# Editing an antibody against a bacterial DUF1059 protein

The starting design is an antibody Fv, a pair of heavy-chain (HC) and light-chain (LC) variable domains, with no reliably predicted way of sitting on its target, a bacterial DUF1059 domain-containing protein. Every structure and change in binding here is computed, not measured.

Target sequence: MTRKYIDCREYPSEMNCSVALSADSDEELLEAAVQHATTVHKHSDSPELRSQLKSLFHNGTPPAEAPRRG

Starting design: VH: QVQLVQSGAEVKKPGSSVKVSCKASGGSLSNYYISWVRQAPGQGLEWMGGIISSYGFTNYAQKFQGRVTITADESTSTAYMELSSLRSEDTAVYYCARSRLSRGGSMPLVSPAFDIWGQGTTVTVSS VL: QSALTQPASVSASPGQSITISCTGTSSDVGSDYLRSWYQQHPGKAPKLLIFDNSKRPSGVSHRFSGSKSGNTASLTISGLQAEDEADYYCSSHASGGTLVFGTGTKVTVL

Folding the sequences together gives this model.
């Protein structure tokens, strides 16, 4: 069991999305991330989207403070 | 049509820095992810990092974190890679390459397919 | 360090077919990540041959085909020609929004 997260604060978006998602399995996290990306960020569900989202996973839990961006 | 044209070869001493440029000719950087990839003599390709120029967003391979800085100037359609604290094992050909950002979303996602590459810049680090 | 392993070299005669494997060997490169393939002649920049596991960019010969099963992607070159003598690299996303290239394969046309 390896807890992972994805954090919208690490990426620019039109709405400055502050959502972070965590789960104990890659499968749960990916499905949550796909649902968020398709409904909030208006992407289409595709193998390309899923590959890109999974590549953004980090081990552990998202930091409380927003990541810095230049 | 679009070409990535890189700055010329450099010879550097250990401990110094190098800054390589990559200019998009016949287009702009604004809809693309620009990566830097190096290749030491007789060795394979090694991804260093990249930038989404329109957002100023960068990410780096862990190996180079803290030594590499990637920037872009949209007014000149030029990306830059600066590598500091040079050592002899940094001797390599340095390439820039582009991939597309995904469209239709409110958050850009990077395609991993690099369809256009610069000609390469040889950096030699010698004592 | 590459998490994608390729054979170091492959040789075949003109007209034969060869297949180059690219296998993810660490937790950082998952089985569901898409693969790309590049050709590199000596002294030249790499050229994209295959993206999204099996798609060819316009201008790339139908002699190049890609496939993927589990952690292993394959590039097949059919009807091998002298100009196919080059180095070949696969690539993938890796964890943390990063990218990785395979170890590279030198193809020799006999």
């Amino acid at each position: 069991m390896t807890r992972k997260y994805i954090d919208c604060r690490e990426y620019p978006s039109e709405m400055n999305c502050s959502v972070a998602l965590s789960a104990d399995s890659d499968e749960e996290l990916l499905e949550a991330a796909v649902q968020h990306a398709t409904t909030v960020h208006k992407h289409s569900d595709s193998p390309e989207l899923r590959s890109q989202l999974k590549s953004l996973f980090h081990n552990g839990t998202p930091p409380a403070e927003a990541p810095r961006r230049g | 049509q679009v070409q990535l044209v890189q700055s010329g070869a450099e010879v550097k001493k250990p401990g110094s820095s190098v800054k390589v440029s990559c200019k998009a000719s016949g287009g702009s950087l604004s809809n693309y992810y620009i990566s830097w990839v190096r290749q030491a003599p007789g060795q394979g390709l090694e991804w260093m990092g990249g930038i989404i120029s329109s957002y100023g967003f960068t990410n780096y391979a862990q190996k180079f974190q803290g030594r590499v800085t990637i920037t872009a100037d949209e007014s000149t359609s030029t990306a830059y890679m600066e590598l500091s604290s040079l050592r002899s094992e940094d001797t390599a050909v340095y390439y820039c390459a582009r991939s597309r950002l995904s469209r239709g979303g409110s958050m850009p996602l990077v395609s991993p397919a690099f369809d256009i590459w610069g000609q390469g810049t040889t950096v030699t680090v010698s004592s | 360090q590459s998490a994608l392993t390729q054979p170091a070299s492959v040789s075949a005669s003109p007209g034969q077919s060869i297949t180059i494997s690219c296998t993810g060997t660490s937790s950082d490169v998952g089985s569901d990540y898409l693969r790309s393939w590049y050709q590199q002649h000596p002294g030249k920049a790499p050229k994209l041959l295959i993206f999204d596991n099996s798609k060819r960019p316009s201008g790339v010969s139908h002699r190049f085909s890609g496939s993927k099963s589990g952690n292993t992607a394959s590039l097949t070159i059919s009807g091998l020609q002298a100009e196919d003598e080059a180095d070949y690299y696969c690539s993938s996303h890796a964890s943390g929004g990063t990218l990785v290239f395979g170890t590279g394969t030198k193809v020799t046309v006999l």

Numbering runs sequentially along each chain. Antibody residues carry HC or LC, and their binding loops are H1–H3 and L1–L3.

## Round 1: HC Ser111→Tyr

What does an aromatic ring do in H3? Without a settled pose, the serine has no known partners.

Predicted binding is about the same, so the start remains the running best. The tyrosine packs against target Glu48, apparently to little benefit.

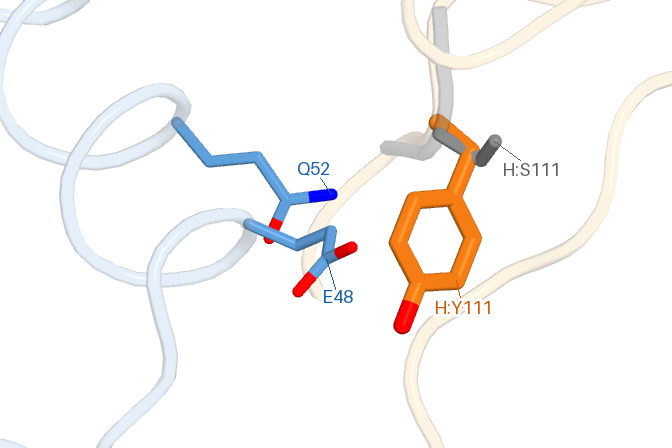
HC Ser111→Tyr with target Glu48 and Gln52, showing the old side chain in gray, the new in orange and the target in blue. Throughout, dashed lines are the polar contacts of just the one model drawn; the text follows the consensus of the predictions, so the two can differ.

## Round 2: HC Tyr55→Lys

How does a positive charge fare in H2? The tyrosine likewise has no contacts to go by.

The edit is predicted to be harmful and is dropped. The pose is still unsettled, so contacts offer no explanation.

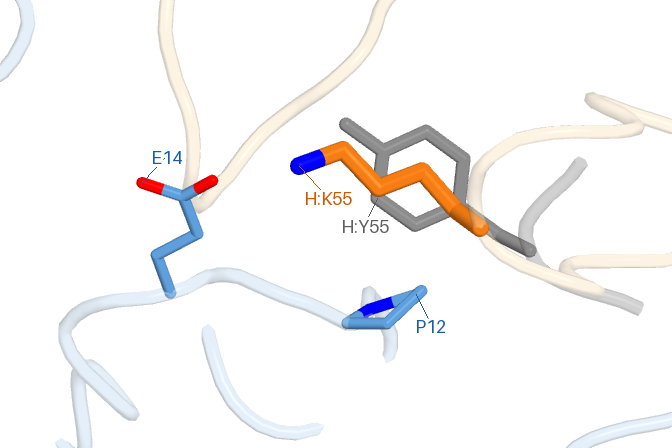
HC Tyr55→Lys with target Pro12 and Glu14.

## Round 3: LC Asp52→Asn

What happens when L2 gives up a negative charge but keeps its shape? The aspartate's partners are unknown.

This is a predicted gain and becomes the running best. The antibody now has a defined pose, with LC Asn52 hydrogen-bonded to target Glu48. Aspartate probably repels that glutamate, whereas an amide can donate a hydrogen bond to it.

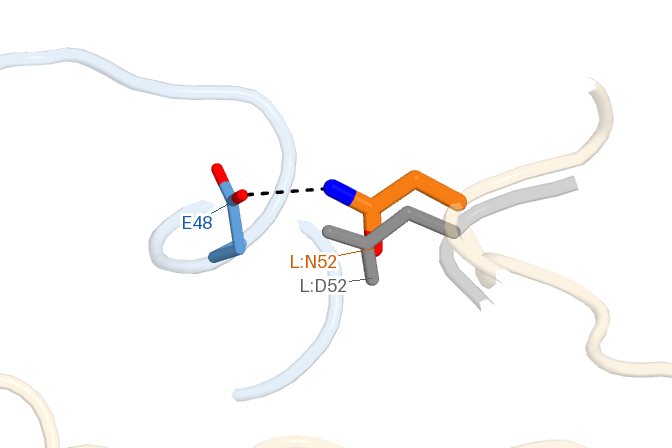
LC Asp52→Asn with target Glu48.

## Round 4: HC Leu29→Ile / HC Arg103→Glu / LC Asn52→Asp

How does restoring the aspartate combine with two heavy-chain edits? LC Asn52 bonds to target Glu48, while HC Leu29 (H1) and HC Arg103 (H3) have no lasting contacts.

The result is a large predicted loss, and the edits are discarded. The pose becomes uncertain again. Renewed repulsion from target Glu48 would fit round 3, though the other edits may contribute.

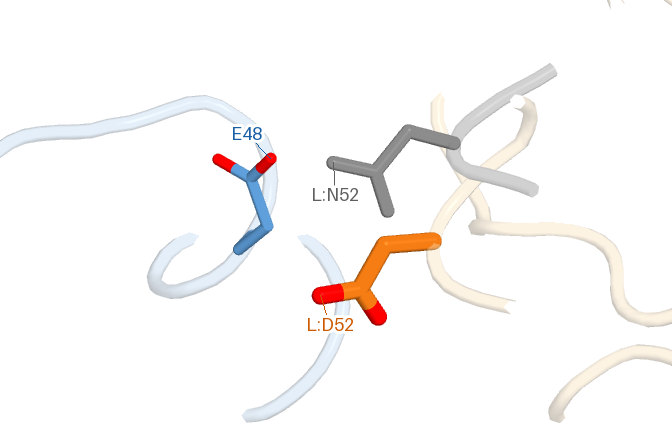
LC Asn52→Asp with target Glu48.

## Round 5: HC Gly104→His / HC Leu109→His / HC Val110→Tyr / LC Ser31→Tyr

What do four new rings do? In H3, HC Gly104 grazes target Lys42 and His43, HC Leu109 packs against target His43, Leu49 and Gln52, and HC Val110's backbone bonds to target Gln52. LC Ser31, in L1, brushes target Lys54.

Predicted binding is weaker, and none is kept. No reliable pose remains. Crowding or a more polar HC 109 could be responsible, but neither is isolated.

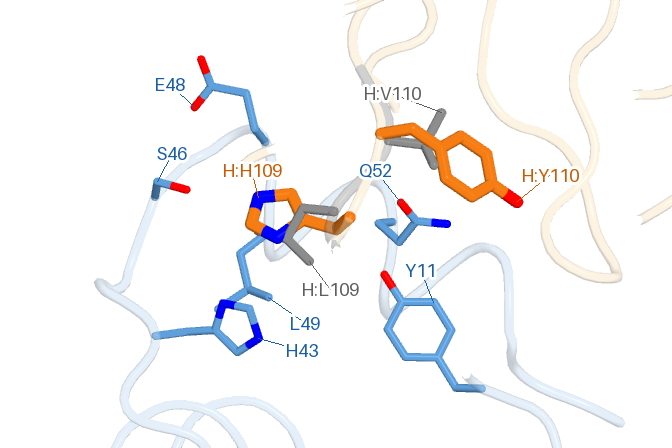
HC Leu109→His / HC Val110→Tyr with target residues including His43, Leu49 and Gln52.

## Round 6: LC Asp28→Gln / LC Arg35→Tyr

Does removing two charges from L1 matter? Neither residue steadily touches the target.

The pair is predicted to be harmless but no help, and is left behind. The replacements make no steady contact either, which probably explains the indifference.

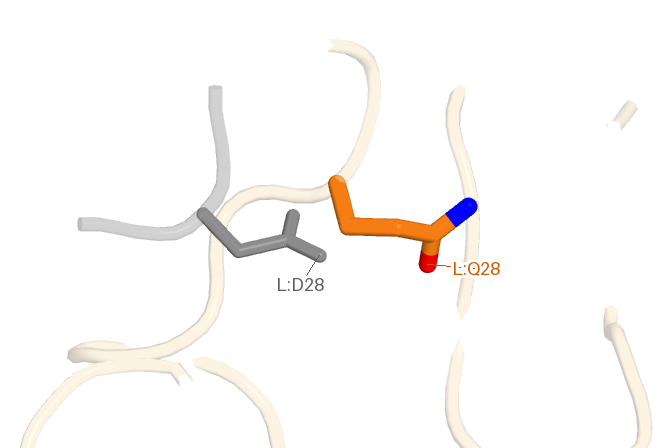
LC Asp28→Gln, with the old binder overlaid on the new pose and no target residue near enough to draw.

## Round 7: HC Tyr55→Leu / LC Gly96→Ser

What comes of shrinking one residue and enlarging another? HC Tyr55 rests on target Pro12, and LC Gly96, in L3, forms a backbone-to-backbone hydrogen bond with target Ser55.

The design is far less likely to bind, by the model, and is set aside. Its pose is unresolved. Aromatic rings stack well on proline, and glycine permits unusual backbone angles, so either edit could be costly.

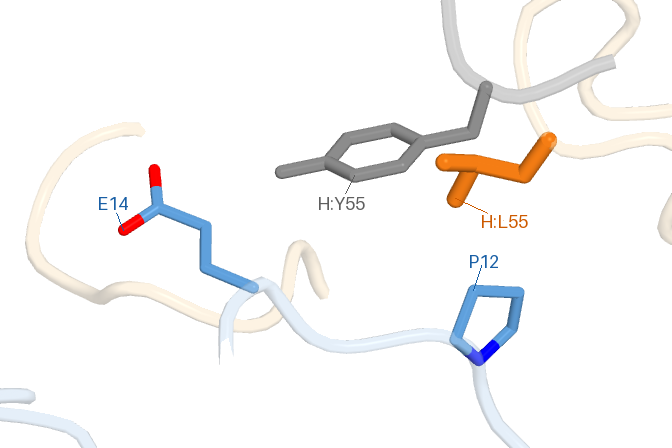
HC Tyr55→Leu with target Pro12 and Glu14.

## Round 8: HC Leu109→Ile / LC Ala94→Gly

How do two subtle changes play out? HC Leu109 lies against target His43, Leu49 and Gln52, while LC Ala94, in L3, skims target Ser55.

Predicted binding hardly moves, and the running best stands. Isoleucine keeps those partners and adds target Glu48, and glycine still skims target Ser55, but LC Tyr33 loses its packing on target Ser51. The shifts may cancel.

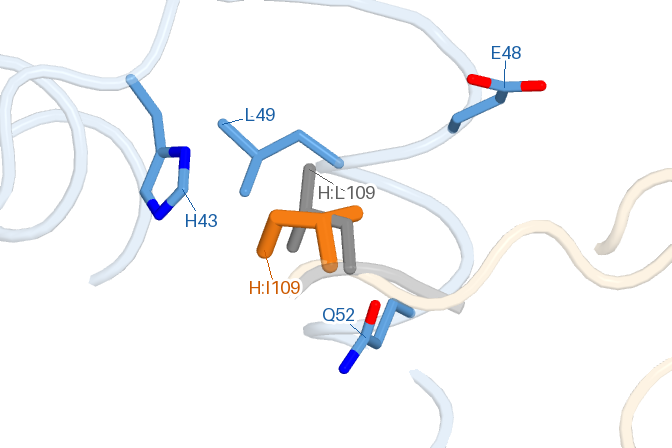
HC Leu109→Ile with target His43, Glu48, Leu49 and Gln52.

## Round 9: HC Leu109→Ile / LC His93→Trp

What if that isoleucine comes with a larger ring in L3? LC His93 hydrogen-bonds to target Ser51 and packs against target Ser51, Gln52 and Ser55.

The predicted effect is neutral, so neither edit is retained. Tryptophan covers both serines but lacks the hydrogen bond, and both new side chains lose touch with target Gln52. Isoleucine reaches target Glu48, and HC Met107 picks up target Tyr11. It looks like an even trade.

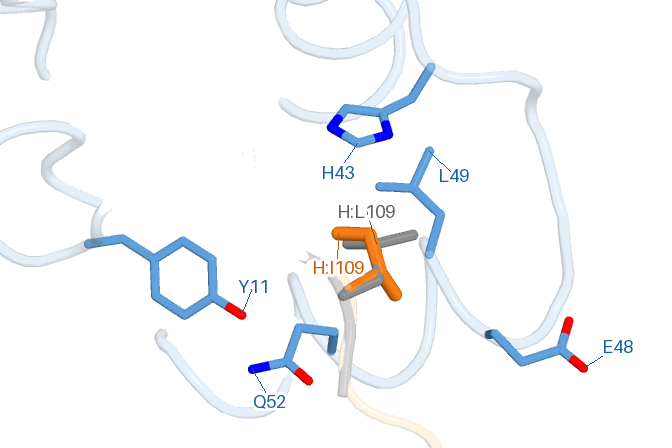
HC Leu109→Ile with target Tyr11, His43, Glu48, Leu49 and Gln52.

## Round 10: HC Ser106→Asn / LC Tyr33→Lys

What happens when two well-connected residues change? HC Ser106, in H3, bonds backbone-to-backbone with target Glu14 and His41, makes another hydrogen bond to His41, and packs against both and target Met15. LC Tyr33, in L1, lies on target Ser51, Lys54 and Ser55.

A predicted loss rules the pair out, and the pose is no longer dependable. Asparagine may be too large for the serine's niche, or lysine may repel target Lys54.

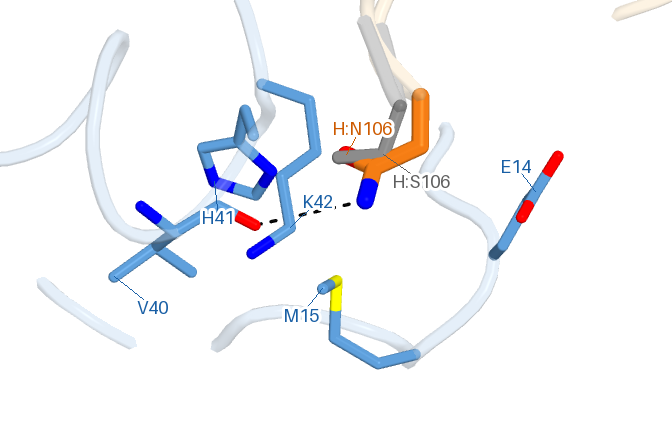
HC Ser106→Asn with target residues including Glu14, Met15 and His41.

## Round 11: LC Asp32→Ser / LC Tyr33→His

How does L1 respond to smaller side chains? LC Asp32 lightly touches target Leu30, Pro47, Ser51 and Lys54, beside LC Tyr33 on target Ser51, Lys54 and Ser55.

Predicted binding is essentially unchanged, and the running best stays. Serine makes only glancing contacts, histidine packs against target Lys54 alone, and HC Met107 gains target Tyr11. Neither original side chain seems essential here.

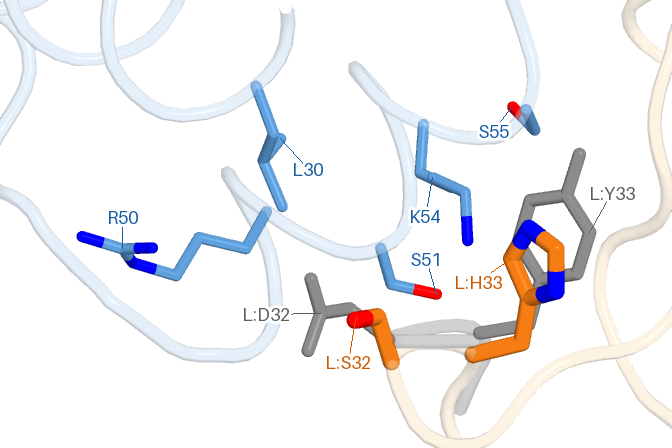
LC Asp32→Ser / LC Tyr33→His with target residues including Leu30, Ser51 and Lys54.

## Round 12: HC Leu109→Ile / LC Asp28→Gln / LC His93→Trp / LC Ala94→Gly

What do four familiar edits do together? HC Leu109 touches target His43, Leu49 and Gln52, and LC His93 touches target Ser51, Gln52 and Ser55. LC Ala94 grazes target Ser55, and LC Asp28 has no steady partner.

Predicted binding is stronger, and all four enter the running best. Unlike in round 9, isoleucine and tryptophan both keep target Gln52, and HC Pro108's backbone now bonds to it. Isoleucine adds target Glu48 and HC Met107 adds target Tyr11, while target Ser51 loses the histidine's hydrogen bond and LC Tyr33's packing.

Glycine may help its bulky neighbor settle, but no edit earns the credit alone.

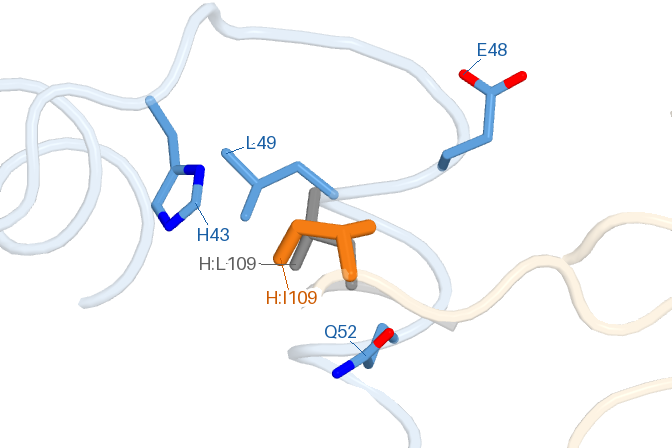
HC Leu109→Ile with target His43, Glu48, Leu49 and Gln52.

## Round 13: HC Ser106→Lys / HC Ile109→Leu / LC Trp93→Asp / LC Gly97→Gln

How do H3 and L3 take a set of edits that includes two charges? HC Ser106 bonds to target Glu14 and His41, and HC Ile109 packs against target His43, Glu48, Leu49 and Gln52. LC Trp93 covers target Ser51, Gln52 and Ser55, and LC Gly97 bonds to Ser55's backbone.

The predicted effect is strongly negative, and the set is rejected. No clear pose survives. Leucine has been tolerated before, so suspicion falls on the other three, which enlarge small residues or remove a broad ring.

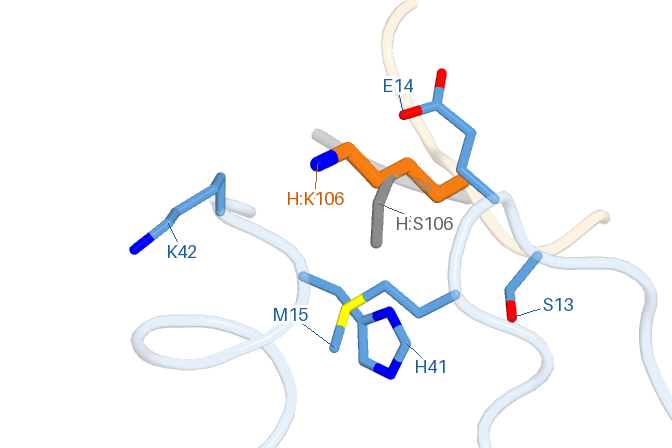
HC Ser106→Lys with target residues including Glu14, Met15 and His41.

## Round 14: HC Ile52→Trp / LC Asp32→Trp

What does tryptophan do at two lightly touching positions? HC Ile52, in H2, brushes target Tyr11, and LC Asp32 brushes target Leu30, Ser51 and Lys54.

Predicted binding is much weaker, so both are dropped. The model cannot place the antibody reliably, perhaps because one or both sites lack room for the ring.

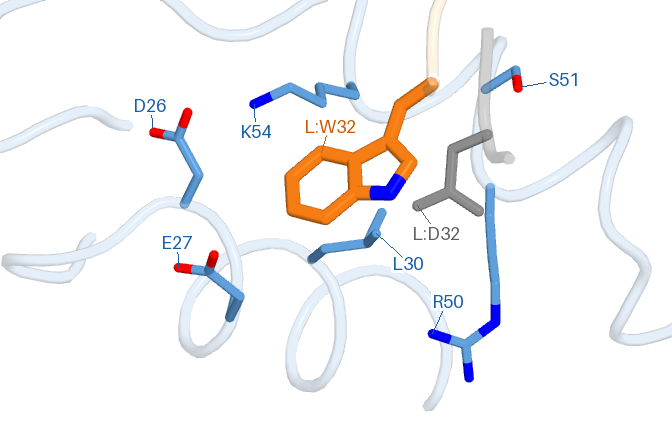
LC Asp32→Trp with target residues including Leu30, Ser51 and Lys54.

## Round 15: LC Tyr33→Gln / LC Leu99→Phe

What follows when L1 loses a ring and L3 acquires one? LC Tyr33 now packs only against target Lys54, and LC Leu99 has no lasting contact.

The pair is predicted to be helpful and joins the running best. Glutamine hydrogen-bonds to both the backbone and side chain of target Ser51, while phenylalanine makes no steady contact. The flexible amide is the likelier cause, though it is not tested alone.

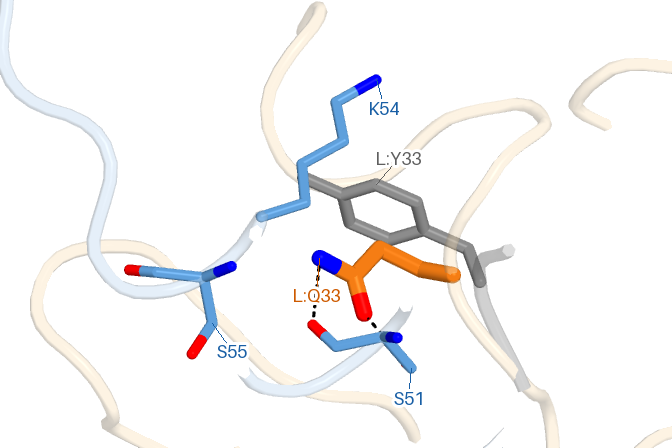
LC Tyr33→Gln with target Ser51, Lys54 and Ser55.

## Round 16: HC Tyr33→Glu / HC Gly56→Asp / LC Asp32→Glu

How do three acidic replacements fare? HC Tyr33 (H1) has no steady partner, and HC Gly56 (H2) grazes target Gly70. LC Asp32 now packs against target Lys54 and forms a salt bridge with it.

The design is more likely to bind, by the model, and becomes the running best. LC Glu32 keeps the salt bridge and packs against target Leu30, while HC Ser106 regains target Met15. Neither new heavy-chain acid makes steady contact. Glutamate's extra reach may help, but the three effects cannot be separated.

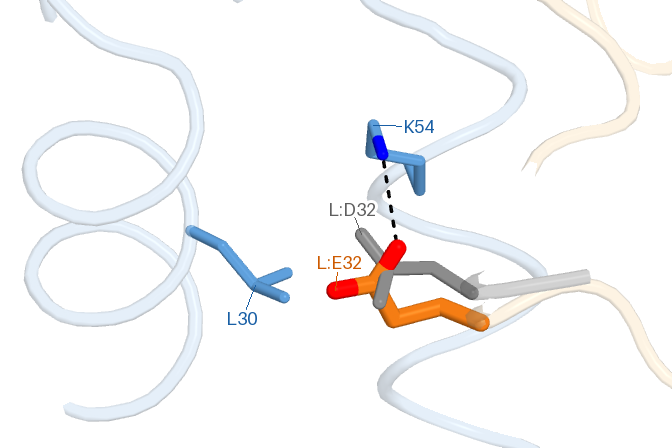
LC Asp32→Glu with target Leu30 and Lys54.

## The resulting design

The round 16 design is the best overall, with a confidently modelled interface and far stronger predicted binding than the start.

Final design: VH: QVQLVQSGAEVKKPGSSVKVSCKASGGSLSNYEISWVRQAPGQGLEWMGGIISSYDFTNYAQKFQGRVTITADESTSTAYMELSSLRSEDTAVYYCARSRLSRGGSMPIVSPAFDIWGQGTTVTVSS VL: QSALTQPASVSASPGQSITISCTGTSSQVGSEQLRSWYQQHPGKAPKLLIFNNSKRPSGVSHRFSGSKSGNTASLTISGLQAEDEADYYCSSWGSGGTFVFGTGTKVTVL

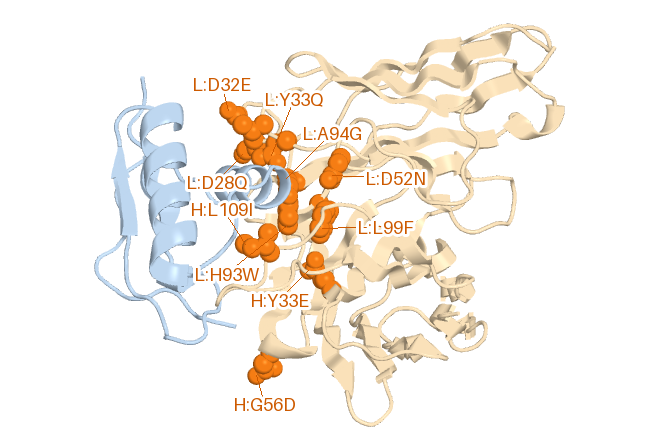
The final complex, with the target in pale blue, the binder in pale orange and side chains that differ from the start as orange spheres.

## What this target wants

Along the target helix from Pro47 to Ser55, the predictions favor a neutral hydrogen-bond donor at LC 52, facing target Glu48. That is the only gain traced to a single edit. They also favor glutamine at LC 33 for target Ser51, glutamate at LC 32 for target Lys54, and tryptophan at LC 93, alongside LC Gly94. LC Leu34 packs on the same helix, and a branched hydrophobic residue at HC 109 meets target His43, Glu48 and Leu49.

Around target Tyr11 to Met15 and His41 to His43, the predictions favor keeping the rings of HC Tyr55 and HC Phe57 on target Pro12, a small polar HC Ser106, and HC Met107's packing. Backbone hydrogen bonds from HC 106–108, HC Val110 and LC Gly96 complete the interface.

The predictions argue against an acid at LC 52 and against lysine at HC 55. Less certainly, since those edits come in groups, they discourage enlarging HC Ser106 or LC Gly96 and Gly97, putting a positive charge near target Lys54, and adding large rings where contact is only glancing.